A minibinder for the XdhC subunit of xanthine dehydrogenase

The target was XdhC, the iron-sulfur binding subunit of a bacterial xanthine dehydrogenase. Its binding site consisted largely of loops, along with several strand residues and a short stretch of helix.

Target sequence: MQIKINVNGENKTVEIKPHEYILDTLRGLGYYSVRRGCDTTSCGLCTILVDKKPILSCSTFAAKCDGHSITTVEGTGDEGKRLAKYIVEEGVDQCGYCSPGFILTVLSMKDELTNPTDDEIKHYLNNNLCRCTGYEGQLRAIRKFLKEAQ

Starting binder sequence: PSRFEREIRRALREARSEEDFYRRAVRIVFRRFGFPDPKKVDARLSRFFSRTVDRVMNSEEYREFLRRQ

Predicted structure:
């Protein structure tokens, strides 16, 4: 079946099977930043934005995305690059959870939450937070990014 | 067969074309698995639905359906 999706501002018409996951559709279009990490929804590596909301692409059917706008990390521009810079500065890019999914989820949070508390940040990013740092480095990078964006 | 598989197979029997079957199958999945909260997606349930639809589309019943198109 044919669906129409907008990916990073570009309209795409794609042929899908009814049970196809949007992850596989996006990778077939060349968006290799979208990765399958686990077989359960716990890792967040497959996170994309659909209408500016974080979605786990490995478990979301492509047919549900028909007529919707998708953002991958390739489409985050300078804002995504600034967050990535803070991630590197805080030394949290080497733990295996600093992924496009983390960047996209922080950008969604910035648009949805106003002046979030640490608990609100942790709740919003539940699937994208790295355990090996106790979340402190990721939280520092997020706070720097949110402060600058004001 | 599961209740979900019986619904998919009924959609196949009632469909007027392959596109009509695809639309019917998608509606059944949406009713059972929609987007209520994107962060609460149950991957095991999603894979069960995906594998079930795939099994029907690889069945002799589906091949016979295509021959009648």

The 69-residue binder laid its second helix against target Met1, Pro18, Phe61, Ala63 and Lys64. A connecting loop reached target Ile55 and Ser59, and the third helix covered a patch around target His19, Tyr21 and Phe61. All structures and outcomes described here came from computational prediction, and none was measured in a laboratory. Each variant was made from the best design so far, the incumbent, and compared with it.

1. V26L+M57N altered binder Val26, which rested against target Met1, Pro18 and Ala63, and binder Met57, which met Pro18 from the third helix. The variant ranked worse than the starting design. It could not be placed reliably on the target, so its contacts were unknown. Leucine may have crowded the site, or polar asparagine may have covered the proline ring poorly, but the effects could not be separated.

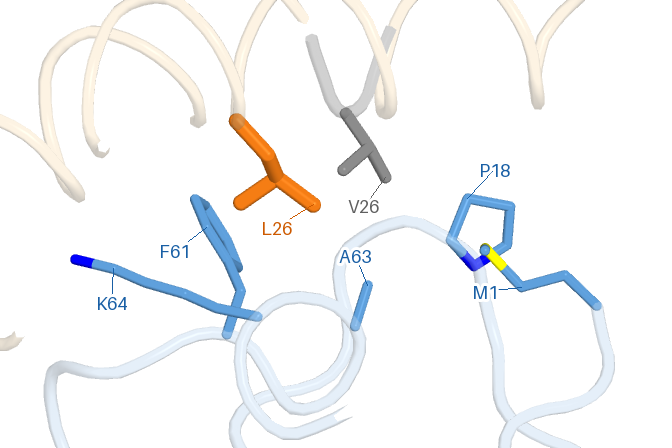
The V26L change near target Met1, Pro18 and Ala63, with the old side chain in gray, the new one in orange and target residues in blue. These views use one predicted model apiece and draw its polar contacts as dashes; the text counts only contacts that most of the models share.

2. F49N replaced a phenylalanine of the binder's third helix that lay against target Phe61. The change was expected to reduce affinity. No dependable bound structure emerged, and a small amide was probably a poor substitute for a ring that shielded another aromatic ring from water.

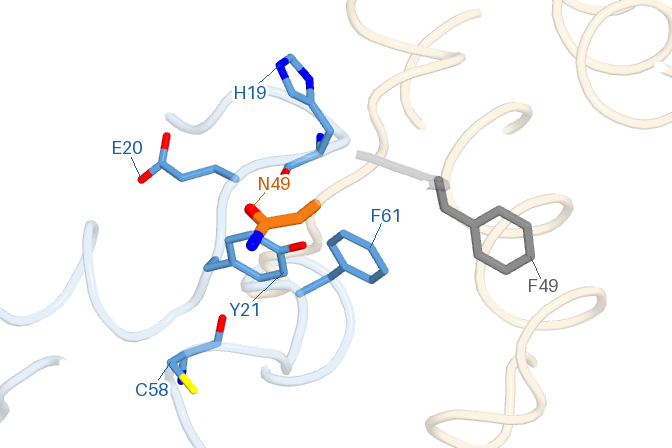
F49N, overlaid on the incumbent's pose, with target His19, Tyr21 and Phe61.

3. R47S removed a third-helix arginine whose positive charge sat close to that of target Arg36. By the model, this variant was less likely to bind, and its position on the target was uncertain. Relieving repulsion would ordinarily help, so the starting contacts did not explain the result.

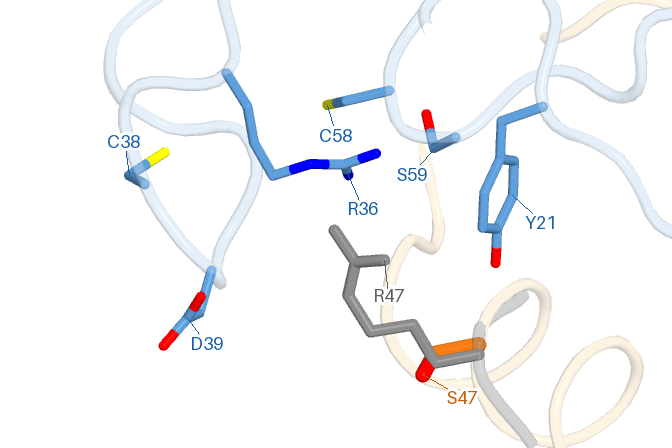
R47S among target Tyr21, Arg36 and Asp39.

4. In R23L+S46R, the binder gave up Arg23, which only grazed target Met1 from the second helix, and Ser46, which hydrogen-bonded from the third helix to target Tyr21 and the backbone of Ser59. The pair was inferior by the score and gave no trustworthy complex. A long arginine plausibly could not fit the serine's close polar setting, although the change at position 23 may also have contributed.

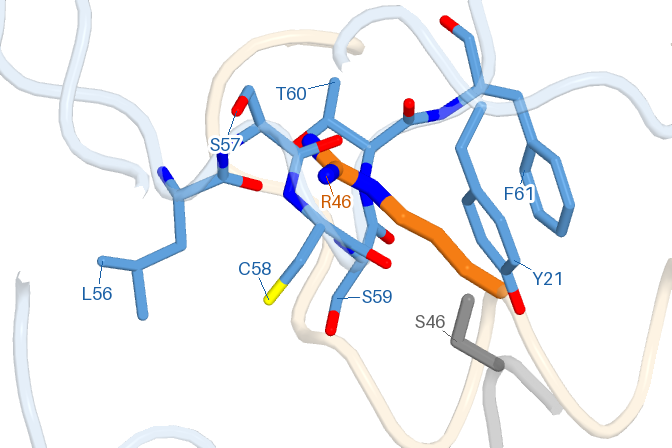
S46R, superimposed on the incumbent's pose, beside target Tyr21, Ser59 and Phe61.

5. V41M+R47Q lengthened the binder's loop residue Val41, which touched target Ser59, and neutralized binder Arg47 near target Arg36. The combination ranked worse. Its contacts could not be assigned with confidence. Methionine may have been too long for the space, or the arginine may have had a role that was not apparent in the starting structure.

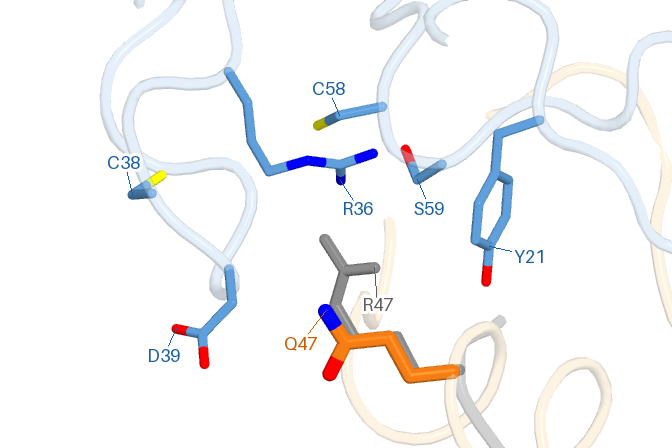
R47Q with target Tyr21, Arg36, Asp39 and Ser59.

6. E19F+R47H put rings in place of binder Glu19, which lay on target Met1 from the second helix, and of Arg47, the neighbor of target Arg36. Together the changes were expected to reduce affinity, and the binding geometry was unresolved. Every variant lacking Arg47 had now fallen behind, which suggested some value in the arginine, though only R47S tested it alone. The starting design remained the incumbent.

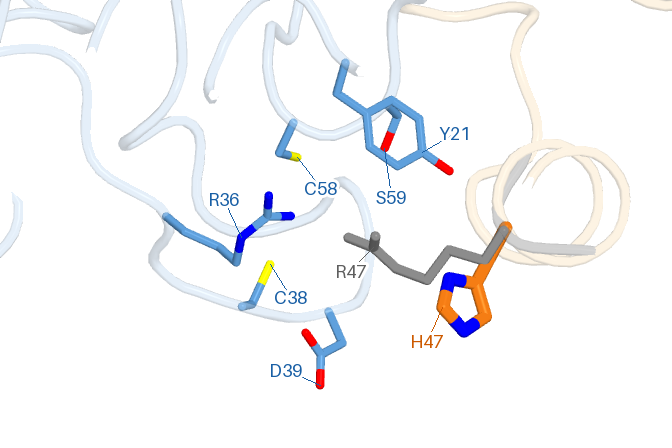
R47H, laid onto the incumbent's pose, near target Tyr21, Arg36 and Asp39.

7. F35G removed the side chain of a binder loop phenylalanine that made only glancing contact with target Lys64. The variant ranked better and became the incumbent. The backbone of Gly35 hydrogen-bonded to Lys64, and binder Pro38 left target Ile55 to settle against Val50, Lys64 and His68. Binder Ser46 lost its side-chain hydrogen bond to target Tyr21. Glycine's small size and conformational freedom probably let the loop reseat itself and offer its backbone to the lysine.

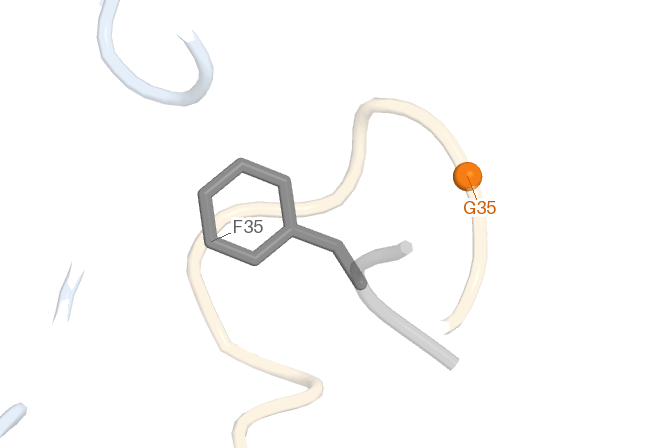
F35G, with the earlier binder laid onto the variant's pose and no target residue near enough to be drawn.

8. V53Q, made on the F35G background, exchanged a third-helix valine in contact with target His19 for a longer, polar residue. It ranked far worse, with no credible placement on the target. The histidine ring apparently suited a compact nonpolar neighbor here, whereas glutamine would have needed both room and hydrogen-bond partners.

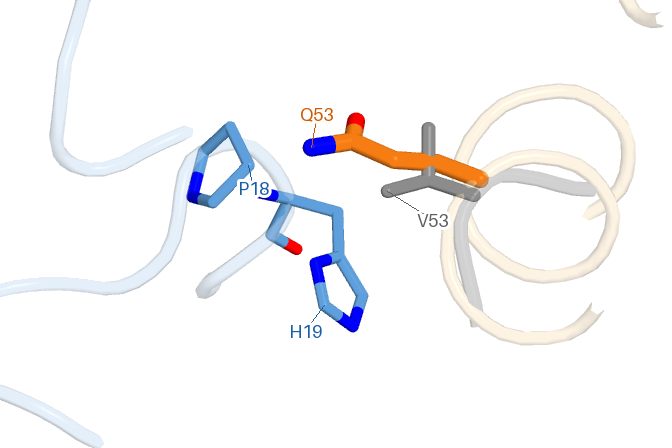
V53Q, overlaid on the incumbent's pose, next to target Pro18 and His19.

9. Y22R replaced the second-helix tyrosine that covered target Met1 and Pro18. The model judged the variant less likely to bind and did not settle on a complex. A flexible, charged arginine presumably could not match the broad ring as a cover for these nonpolar side chains.

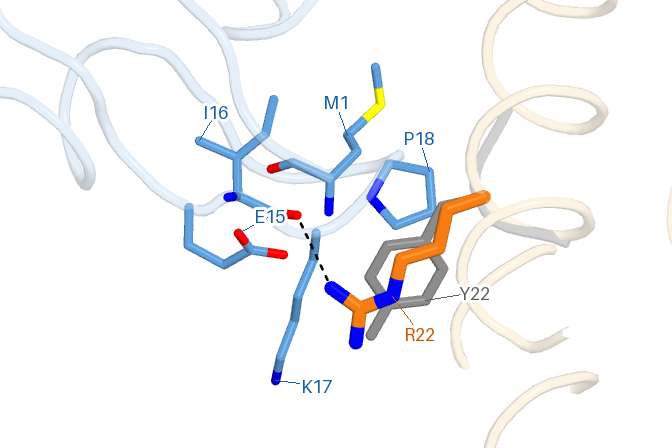
Y22R with target Met1, Lys17 and Pro18.

10. M57L substituted leucine for the binder methionine that touched target Pro18. The result was inferior by the score, and the new contacts were uncertain. Since leucine is also hydrophobic, methionine's reach and unbranched shape may have mattered, a reading also consistent with the earlier variant containing M57N.

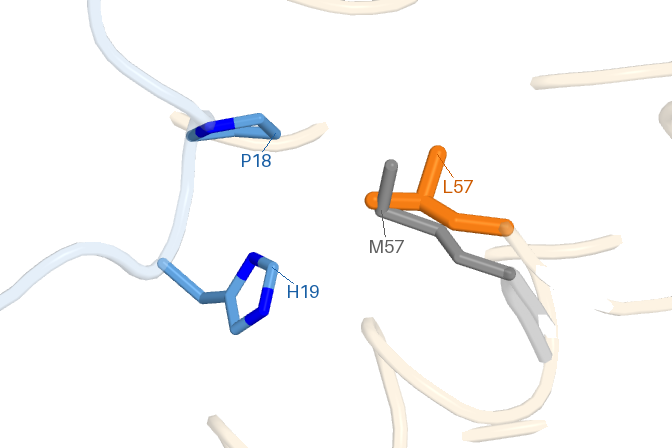
M57L beside target Pro18 and His19.

11. E19W placed tryptophan where binder Glu19 met target Met1. This change was expected to reduce affinity greatly. No reliable arrangement of the two proteins was found. Taken with the variant containing E19F, it suggested that a bulky ring fitted poorly here or that the glutamate's charge was useful.

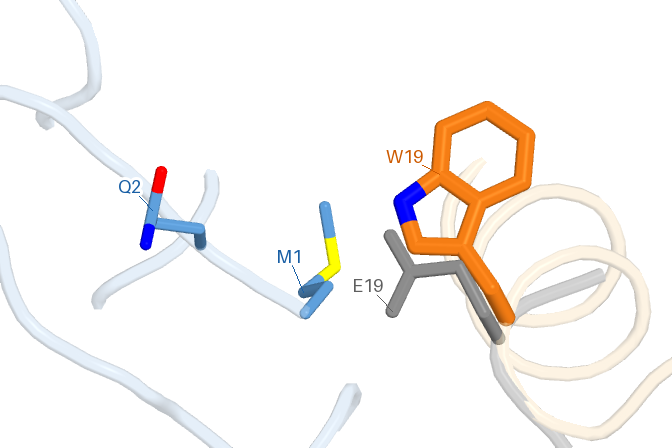
E19W near target Met1 and Gln2.

12. S50L enlarged a third-helix serine that sat against target Tyr21. By the score, the variant was far inferior to the incumbent. Its bound structure was too uncertain to interpret, but a branched aliphatic group with no capacity for hydrogen bonding may have been a poor match for the surface beside the tyrosine.

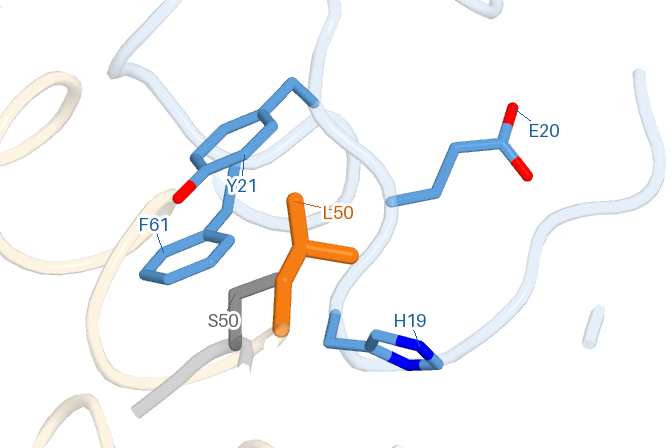
S50L, superimposed on the incumbent's pose, with target His19, Tyr21 and Phe61.

13. F30Q changed the second-helix phenylalanine that leaned on target Ala63 and Lys64. The variant ranked worse and lacked a well-defined binding mode. The ring had probably buried the alanine methyl group and the hydrocarbon part of the lysine more effectively than glutamine could.

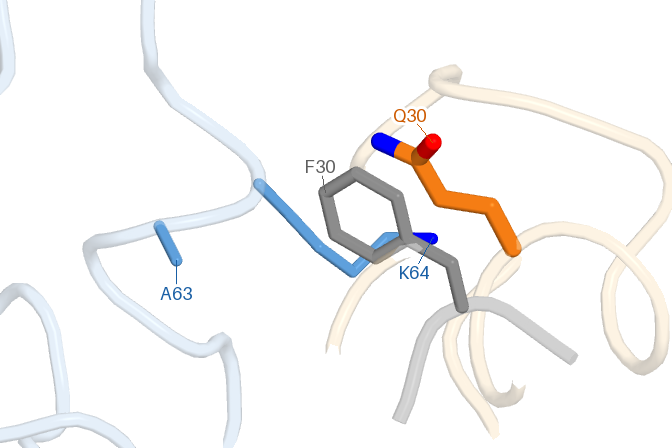
F30Q alongside target Ala63 and Lys64.

14. S50H put histidine in place of binder Ser50, the serine against target Tyr21. The change was expected to enhance affinity greatly, and it joined F35G in the incumbent. His50 lay against both His19 and Tyr21 of the target and hydrogen-bonded to the His19 backbone. Binder Asp54 gained a hydrogen bond to His19, Met57 also reached that residue, and Ser46 made contact with target Ser59, while the backbone of binder Arg47 lost a hydrogen bond to Tyr21. Given the result with leucine, added bulk alone was an unlikely explanation. The advantage probably came from a flat ring that could both fill the space and form a hydrogen bond.

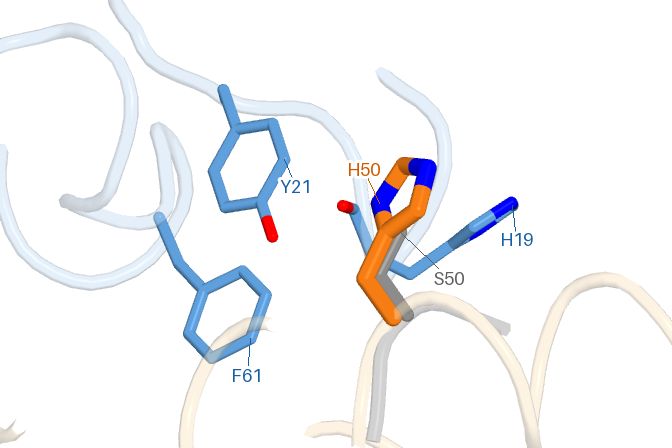
S50H among target His19, Tyr21 and Phe61.

15. A43T altered an alanine early in the binder's third helix, which in the incumbent touched target Thr41. The variant ranked about the same, and the change was not kept. Binder Thr43 touched target Ser59 instead, apparently trading one modest contact for another.

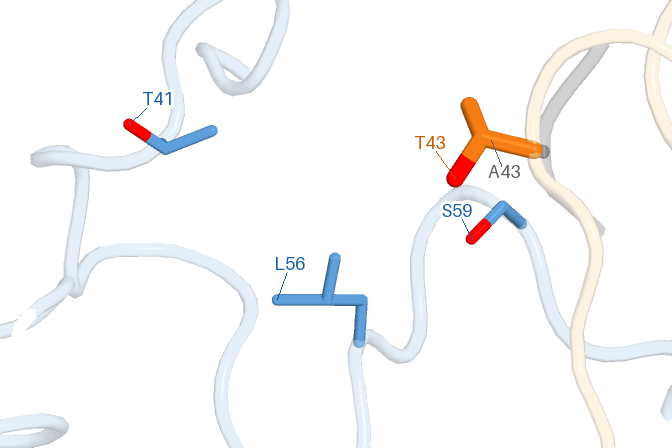
A43T near target Thr41, Leu56 and Ser59.

16. V29M+F33E changed two binder neighbors of target Phe61: Val29 in the second helix and Phe33 in the loop, whose backbone also hydrogen-bonded to target Lys64. The pair was superior by the score and was retained. Met29 kept the Phe61 contact and extended to target Pro18 and His19. Glu33 gave up Phe61 but preserved the backbone bond and added a salt bridge to Lys64. Elsewhere, binder Lys39 lost its packing against target Ile55, as did binder Ser46 against target Ser59. Wider nonpolar coverage, charge pairing or both could have explained the gain, since neither change was tested alone.

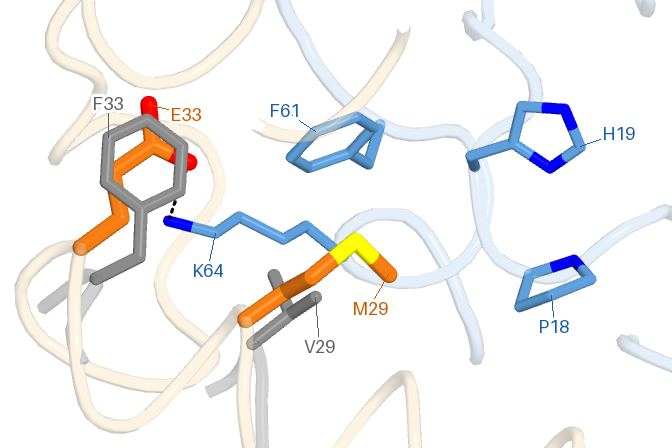
V29M+F33E with target Pro18, His19, Phe61 and Lys64.

The best design overall was V29M+F33E+F35G+S50H. It ranked far better than the starting design, and its interface was predicted with confidence.

Final binder sequence: PSRFEREIRRALREARSEEDFYRRAVRIMFRREGGPDPKKVDARLSRFFHRTVDRVMNSEEYREFLRRQ

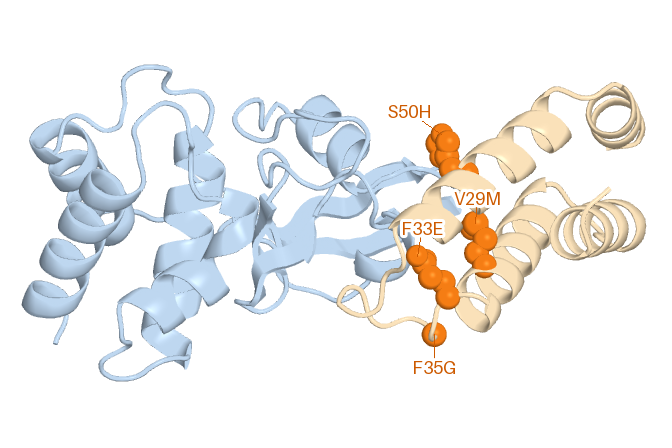
The whole final complex, with the target in pale blue, the binder in pale orange and the side chains that differ from the start as orange spheres.

For this target, the predictions favored nonpolar cover over Met1, Pro18, Phe61 and Ala63. The binder supplied it through aromatic rings at positions 22, 30 and 49, valine at 26, and methionines at 29 and 57. Around target His19 and Tyr21 they favored close fit combined with hydrogen bonding, above all from binder His50, accompanied by a small Ser46, a compact Val53 and Asp54. At target Lys64 they favored a binder loop that offered backbone hydrogen bonds, with glycine at 35 and Pro38 seated nearby. An acidic residue at 33 suited the same lysine, though its support came only in company with Met29.

The predictions argued against polar or charged replacements at binder positions 22, 30, 49 and 53, large rings at 19, and leucine at 50 or 57. They also favored keeping Arg47, which began near a like charge but hydrogen-bonded to the backbone of target Asp39 in the final complex.